# Designing a nanobody against a bacterial ester cyclase

The target is a bacterial ester cyclase: MTTNIEENKALVRRFFAAIESGDLSIFDQIVAVDYNDHLPGQSPGRETLKRYFTGLRSAFADLKLPTTAIVAEGDLVAVLNSVRGTHKGDFGTLKATGNQIDAMAFQLYRIANGQLAEHWEVADFMTLMRQLQSTTIQP

The starting binder is a nanobody, numbered sequentially along its chain: QLQLVESGGGLVQAGGSLRLSCTASGSIRYMGWFRQGPGKEREFVAVIDLNSGETYYVDSVKGRFTISRDNAKNTLYLQMNSLKSEDTAVYYCAAFVFYSMHGKTYWGKGTRVTVSS

Backbone model:
């Protein structure tokens, strides 16, 4: 039980490290093929997740995801993290602004068969929107 | 799957007022308005967190535009007062399914606002 908890936390830390480094091939080992992301309108699956993070890193090449806290119980891991970066690439329909972002988010993952299987998130969207839409001079 | 339908656009003289409406086919926490003027990129106008009521506006519309909602429905409004010729644009309702590491924006088809001098 305690060993499972530490293994589950380590799995989530590997996931974050892969996103920060851009080596998303690690997802083939640590993310379930049918990864269920509980986001309205989101297509499920590991390949969808890879495409999303490829896009996110294209928009924020200096992306960092500092972890403030990570806790686990049973097959669940909860992470309080920040999303930091400079908006130098297009982000969806939003043209690059040159603005910096730094906003908090809370992630919940369910681990199954040694892989990330499910995900929920709450994020500070209003802070991100204020940061992205501020009238700053582009670099 | 989410459908957004704007209405309320039209021709108005400078200094006038107009209220735009957006009806959503589902429940969404974050909604807003963007606009696209002739020959310009689509630009942010206003956003609201429908749970908390917190709002944010682009500086050029602060004090003139008010984003709000109908408490009984997922209906979004943009009250536009003291309209200027630079406010001429197609106005788009937007709904954000946003998480810090994933986001999708749903757009309406737009409603045209023309401000004559």
């Amino acid at each position: 039980m305690t060993t499972n908890i530490e293994e589950n936390k380590a799995l989530v830390r590997r996931f974050f490290a892969a996103i920060e480094s851009g080596d998303l091939s690690i997802f083939d080992q640590i993310v379930a093929v049918d990864y269920n992301d509980h986001l309205p309108g989101q297509s499920p699956g590991r390949e969808t997740l890879k495409r999303y993070f490829t896009g996110l890193r294209s928009a924020f090449a200096d992306l960092k995801l500092p972890t403030t806290a990570i806790v686990a119980e049973g097959d669940l891991v909860a992470v309080l993290n920040s999303v930091r970066g400079t908006h130098k690439g297009d982000f969806g329909t939003l043209k690059a602004t040159g603005n910096q972002i730094d906003a908090m988010a809370f992630q919940l993952y369910r681990i199954a068969n040694g892989q990330l299987a499910e995900h929920w998130e709450v994020a500070d969207f209003m802070t991100l929107m204020r940061q992205l839409q501020s009238t700053t001079i582009q670099p | 799957q989410l459908q957004l339908v704007e209405s309320g656009g039209g021709l108005v003289q400078a200094g006038g007022s107009l209220r735009l409406s957006c009806t959503a086919s589902g429940s969404i926490r974050y909604m807003g308005w963007f606009r696209q003027g002739p020959g310009k990129e689509r630009e942010f106008v206003a956003v609201i967190d429908l749970n908390s009521g917190e709002t944010y506006y682009v500086d050029s519309v602060k004090g003139r535009f008010t984003i709000s909602r109908d408490n009984a429905k997922n209906t979004l409004y943009l009250q536009m007062n003291s309209l200027k010729s630079e406010d001429t644009a197609v106005y788009y309702c937007a709904a954000f399914v946003f998480y810090s590491m994933h986001g999708k924006t749903y757009w309406g088809k737009g409603t045209r606002v023309t401000v004559s001098s």

Every structure and change in binding described here is a computational prediction, not a laboratory observation.

## The aromatic residues around the target's Phe125

The pair F96R and F98L in the binder is expected to lower affinity for the target sharply. In the starting design, our first reference, both phenylalanines lie against the target's helical Phe125, with Phe96 also reaching target Met129 and Phe98 reaching target Leu128. Afterward the binder shifts: Arg96 keeps only Phe125, and Leu98 moves to the target's Leu39 and Pro40. This greasy patch probably suits rings better than a charge or a smaller side chain. Neither substitution is kept.

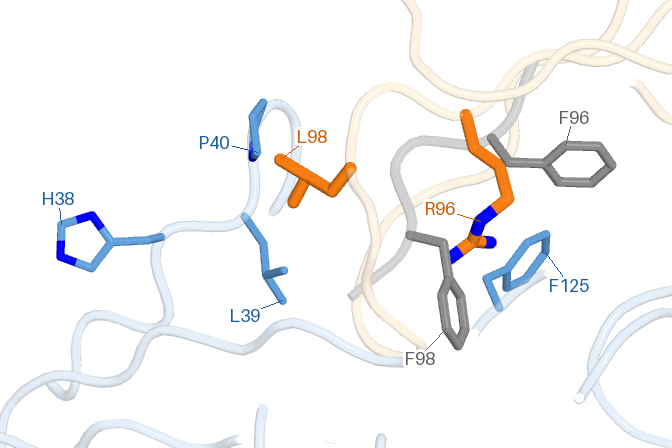
F96R and F98L near target Leu39, Pro40 and Phe125, with the old binder laid onto the new pose, old side chains gray, new ones orange and target residues blue. Here and below, any dashes link polar atoms that lie close in one sampled model; the text follows the consensus of the predictions, so the two can differ.

Think of Y30V with Y106E as a large downgrade to predicted binding. The binder's Tyr30 rests on the target's Phe125 and Met126, while its Tyr106 only grazes target Pro40 and Gly41. The variant cannot be placed reliably, so its contacts are unknown. Losing the ring at position 30 is a plausible cause, though the new charge may also matter. The reference stands.

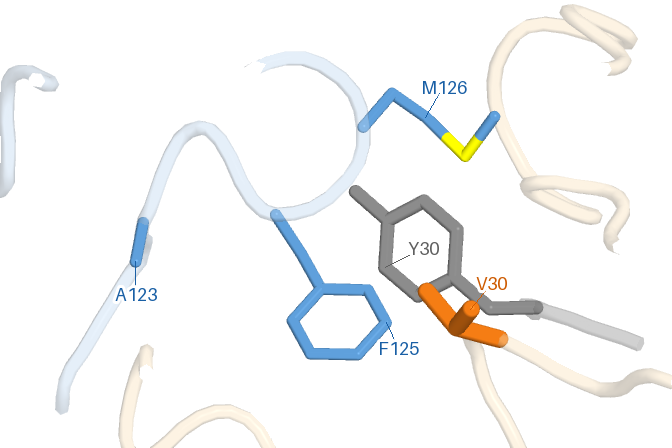
Y30V beside target Ala123, Phe125 and Met126.

## The Met126 patch and the binder's long loop

The D49E, Y99H variant's affinity is estimated to be lower than that of the reference. The binder's Asp49 sits against target Met126, which the longer glutamate hardly meets. In the binder's long loop, Tyr99 leans on target Leu39 and Glu121; His99 keeps Leu39, meets target His119 and hydrogen-bonds to target Asp37 and Glu121. Those bonds look useful, but losses elsewhere may outweigh them, and the pair is dropped.

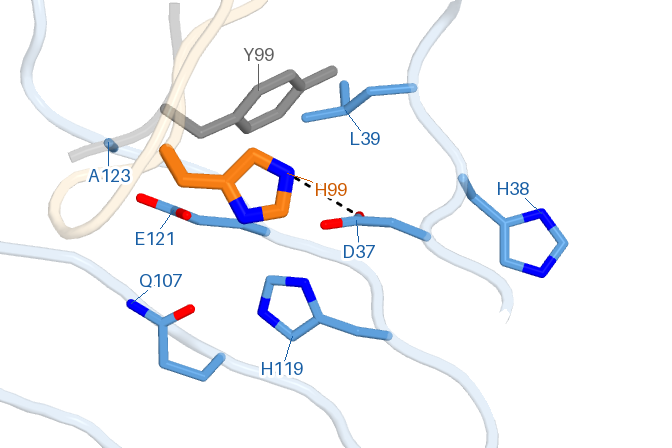
Y99H among target Asp37, Leu39, His119 and Glu121.

Introducing D49L, Y56W and M101L greatly decreases the binder's predicted affinity. In the reference, Asp49 touches target Met126, Tyr56 lies along target Arg130, and Met101 reaches target Phe53 and Leu65. No trustworthy arrangement emerges for the variant, so the contacts cannot tell us which substitution hurts. All are set aside.

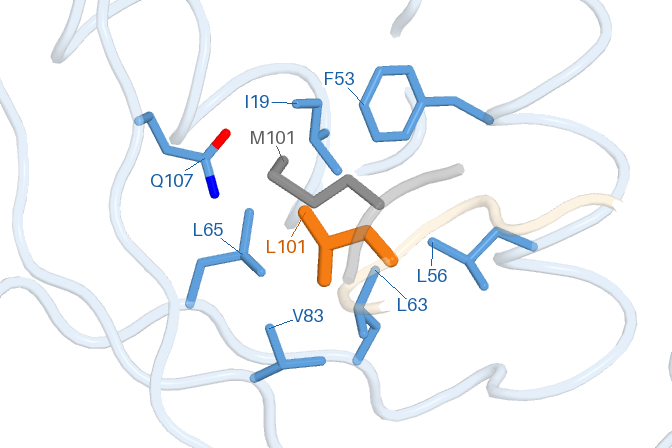
M101L among target Phe53, Leu56, Leu65 and Val83.

Now, when it comes to V47L with S100Y, modelled binding gets worse. Leu47 keeps valine's contacts with target Met126 and Met129 and adds Phe125. Tyr100 retains serine's contact with target Val83 and its backbone hydrogen bond to target Glu121, and adds the target's Tyr52 and Ala105, but the side-chain bond to Glu121 disappears. Extra contact may not repay the cost of fitting larger residues. The reference is unchanged.

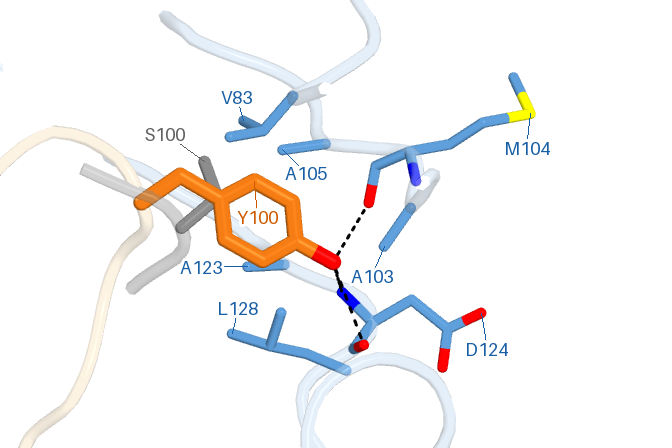
S100Y near target Val83, Ala105 and Ala123.

Together, Y56E, F98M and S100H are expected to lower affinity steeply. Glu56 adds a salt bridge where tyrosine simply lay against target Arg130, and His100 adds a hydrogen bond to target Asp37. But the binder shifts: Met98 lacks phenylalanine's contact with target Leu128, and the binder's Phe96 leaves target Met129. The polar gains seem unable to replace the hydrophobic fit, and nothing carries forward.

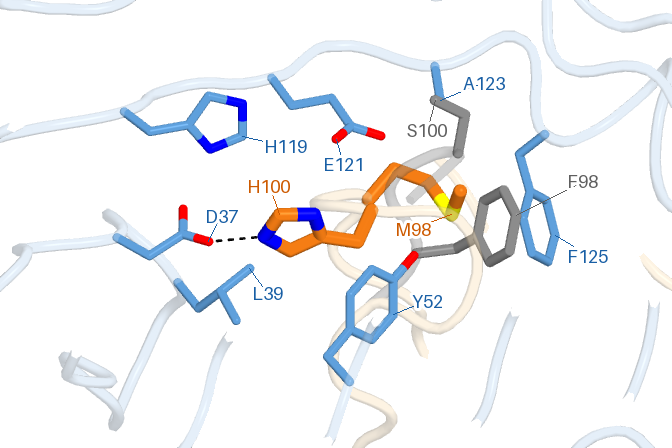
S100H and F98M with target Asp37, Tyr52, Glu121 and Phe125.

## Around the target's Tyr52

Think of Y99H, H102T and G103L as an upgrade to predicted binding. Gly103 only brushes target Tyr52, whereas Leu103 settles against the target's Phe91, Leu94 and Phe125, bridging a loop and a helix. His99 gains a hydrogen bond to target Asp37. Thr102 stays on Tyr52 but gives up histidine's hydrogen bonds to that residue and to target Gln42.

Burying the leucine is an attractive explanation, especially as Y99H also appears in an earlier losing design, but no substitution is isolated here. This design becomes the reference.

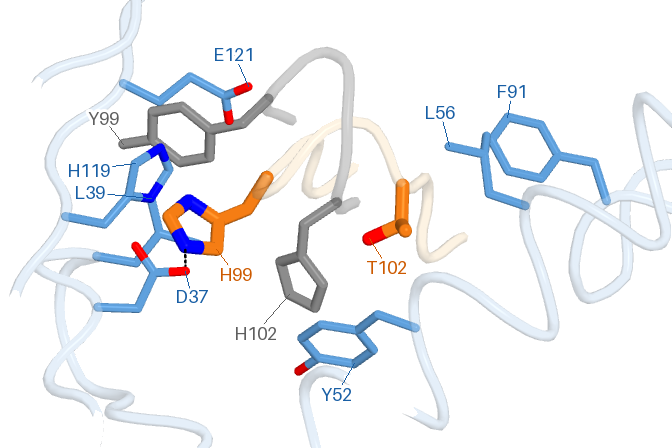
Y99H and H102T near target Asp37, Leu39, Tyr52 and Glu121.

The M101R variant's affinity is estimated to be lower than that of the new reference. Met101 occupies a hydrophobic pocket formed by the target's Phe53, Leu65 and Val83. Arginine instead runs along target Tyr52, Phe53 and Leu56 and forms a salt bridge with target Asp37. The binder shifts, and its His99 loses its own bond to Asp37. A charge in such oily surroundings probably costs more than the bridge returns, so the substitution is dropped.

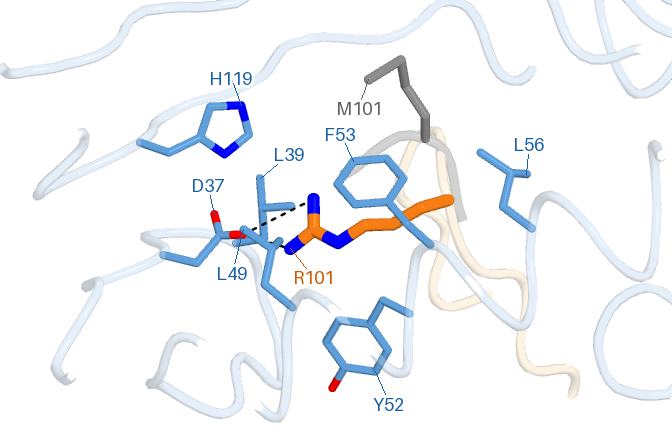
M101R among target Asp37, Tyr52, Phe53 and Leu56.

## Along the helix from Phe125 to Arg130

Introducing Y30M into the binder greatly decreases its computed affinity. Methionine touches the target's Phe125 and Met126, just as tyrosine does. Elsewhere, despite some new contacts, the binder's Phe34, Phe44 and Asp49 lose target Leu94, Met129 and Met126, respectively. Since this substitution comes alone, it shows that position 30 matters, perhaps because a rigid ring seats the helix better than a flexible chain. Tyr30 stays.

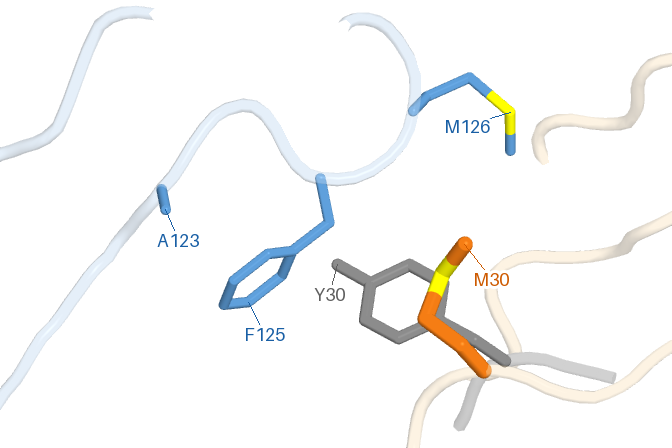
Y30M beside target Ala123, Phe125 and Met126.

When it comes to E54D with T55V, predicted binding stays about where it was. Asp54 preserves glutamate's salt bridge to target Arg130 while losing its contact with target Met126. Position 55 only skims Met126 as either threonine or valine. This edge appears to tolerate conservative changes, but the reference is not replaced.

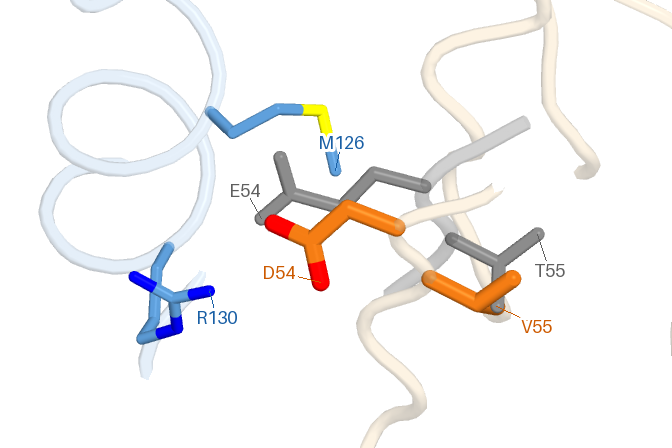
E54D and T55V next to target Met126 and Arg130.

## Where the long loop meets the target's Phe91 and Phe53

The pair V97G and L103S is expected to lower affinity for the target. Glycine loses most of valine's contact with target Leu39. Serine makes only glancing contacts where leucine nestled among the target's Phe91, Leu94 and Phe125. Both substitutions remove hydrophobic surface, which likely explains the loss, though their shares cannot be separated. Neither is kept.

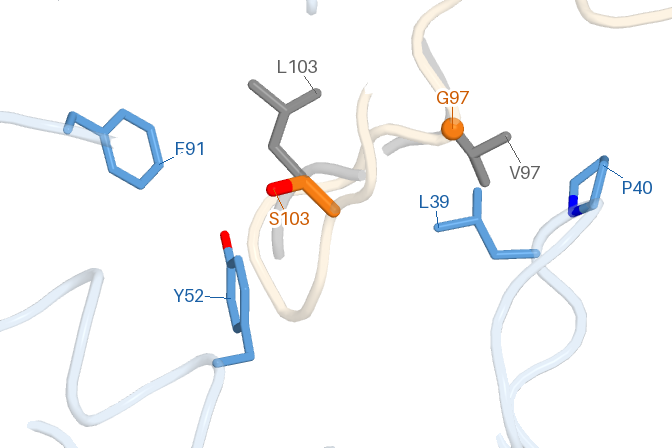
L103S and V97G near target Leu39, Pro40, Tyr52 and Phe91, with the old binder laid onto the new pose.

Think of F98Y with K104R as an upgrade to modelled binding. Tyr98 keeps phenylalanine's contacts with the target's Ala123, Phe125 and Leu128 and extends to its Phe91. Lys104 has no consistent partner, and Arg104 only brushes target Gly41 and Gln42. The contacts suggest that the longer aromatic side chain helps, although arginine may contribute. Both substitutions enter the reference.

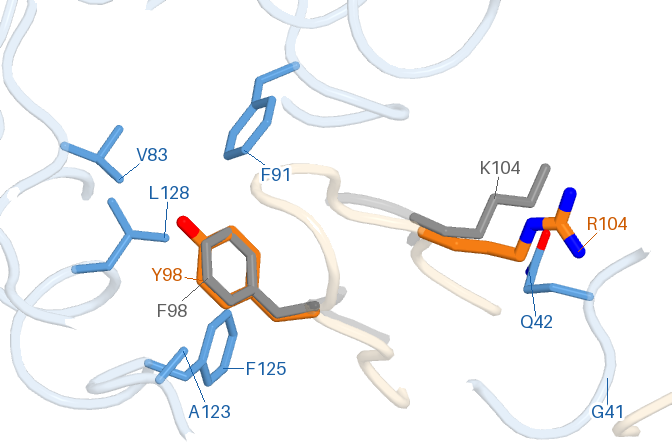
F98Y and K104R with target Gly41, Gln42, Phe91, Phe125 and Leu128.

The M101G variant's affinity is estimated to be higher than that of the reference. Methionine presses against the target's Phe53, Leu56, Leu65 and Val83, while glycine makes only faint contact with target Tyr52, Phe53, Leu56 and Phe91. The contacts do not explain the gain. One possibility is that glycine, with its greater backbone freedom, lets the loop sit with less strain. M101G carries forward.

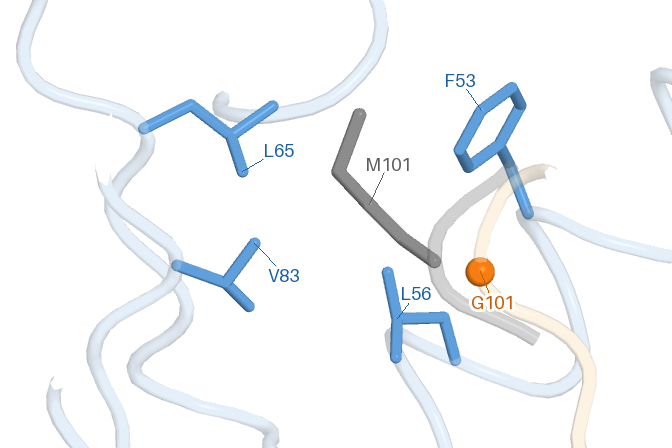
M101G facing target Phe53, Leu56, Leu65 and Val83.

## The target's Asp37, Glu121 and Arg130

Introducing Y30W and S100K sharply decreases the binder's predicted affinity. Tryptophan still covers the target's Phe125 and Met126. Lysine trades serine's hydrogen bond to target Asp37 for one to target His119, and stretches along the target's Asp37, Leu49 and Phe53 without forming a salt bridge. Either larger side chain could be an awkward fit, and nearby acids do not guarantee a partner for lysine. The reference holds.

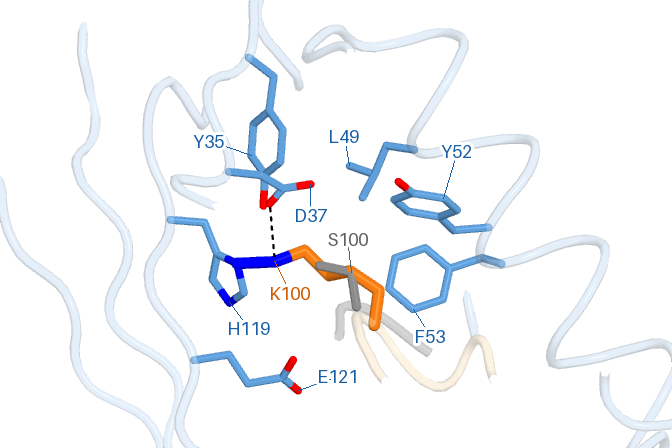
S100K among target Asp37, Leu49, Phe53, His119 and Glu121.

Now, when it comes to Y56R with S100T, computed binding gets much worse. Arg56 puts a positive charge beside the target's Arg130, where tyrosine offered a neutral ring. Thr100 makes a side-chain hydrogen bond to target Glu121 in place of serine's bond to target Asp37. The binder shifts, and its Val47 and Phe96 lose target Met129. Charge repulsion is a likely contributor, though threonine may share the blame. Both are dropped.

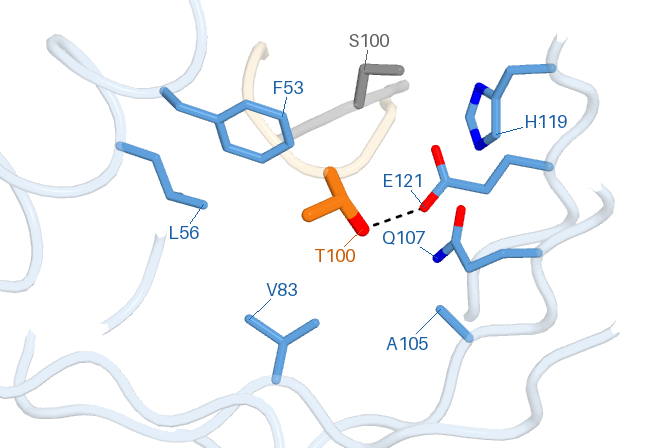
S100T near target Val83, His119 and Glu121.

## The surfaces at the target's Phe91 and Tyr52

The combination E54T, Y56K and L103E is expected to lower affinity drastically. In the reference, Glu54 meets target Met126, Tyr56 meets target Arg130, and Leu103 sits among target Phe91, Leu94 and Phe125. The variant has no dependable placement. Lysine near an arginine and glutamate in a hydrophobic cluster would both be unfavorable, but that is inference from chemistry alone. None is retained.

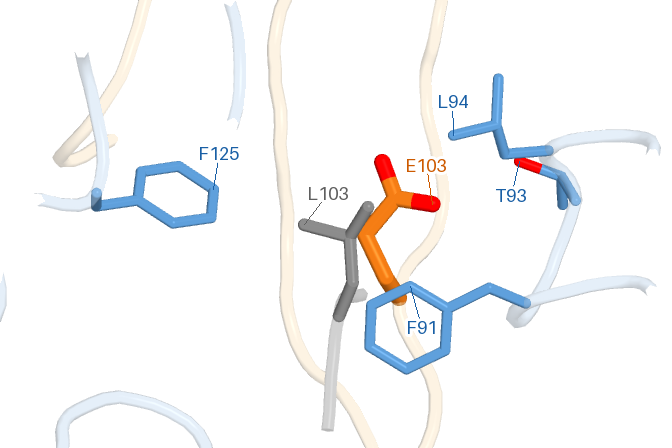
L103E beside target Phe91, Thr93, Leu94 and Phe125.

Think of T102Y as a downgrade to predicted binding. Threonine and tyrosine both lie against target Tyr52, so the larger ring finds no new partner. Nearby, the binder's His99 and Ser100 lose their hydrogen bonds to target Asp37, with Ser100 turning to target Glu121. The added bulk seems to disturb the rest of the loop, and Thr102 stays.

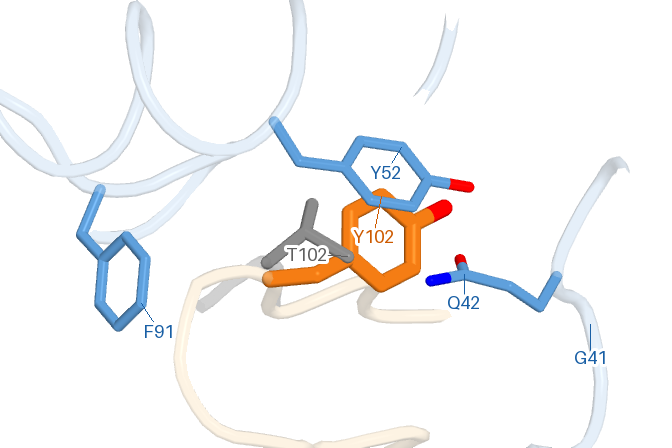
T102Y near target Gly41, Gln42, Tyr52 and Phe91.

## The whole interface

The best design carries F98Y, Y99H, M101G, H102T, G103L and K104R. It is predicted to bind far better than the starting nanobody, and its interface is modelled with confidence.

Its sequence is: QLQLVESGGGLVQAGGSLRLSCTASGSIRYMGWFRQGPGKEREFVAVIDLNSGETYYVDSVKGRFTISRDNAKNTLYLQMNSLKSEDTAVYYCAAFVYHSGTLRTYWGKGTRVTVSS

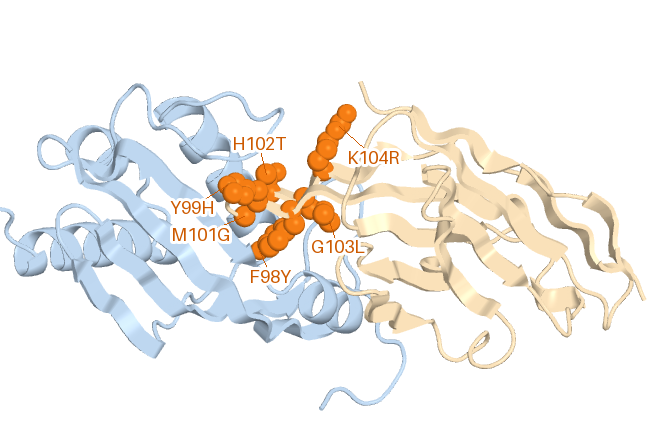
The final complex, with the target pale blue, the binder pale orange and side chains that differ from the start as orange spheres.

The predictions favor broad hydrophobic cover over the target's Phe125, Met126, Leu128 and Met129, supplied by the binder's Tyr30, Val47, Phe96 and Tyr98. They also favor extending that cover to the target's Phe91 and Leu94 through Tyr98 and Leu103, and keeping Tyr56 against target Arg130. Of these binder residues, only Tyr30 is tested alone; the case for the others rests on contacts and combined substitutions.

Within the binder's long loop, the predictions favor His99 and a small Ser100 hydrogen-bonding to target Asp37, with a backbone bond from Ser100 to target Glu121. They prefer glycine to methionine or arginine at 101, and threonine to tyrosine at 102. Away from that loop, positions 54 and 55 tolerate conservative changes.

The predictions argue against removing the rings at binder positions 30, 96 and 98, replacing Tyr56, enlarging Ser100, or putting polar or charged side chains at 103. Above all, they disfavor designs that gain a salt bridge or hydrogen bond while shifting the binder and loosening its hydrophobic fit.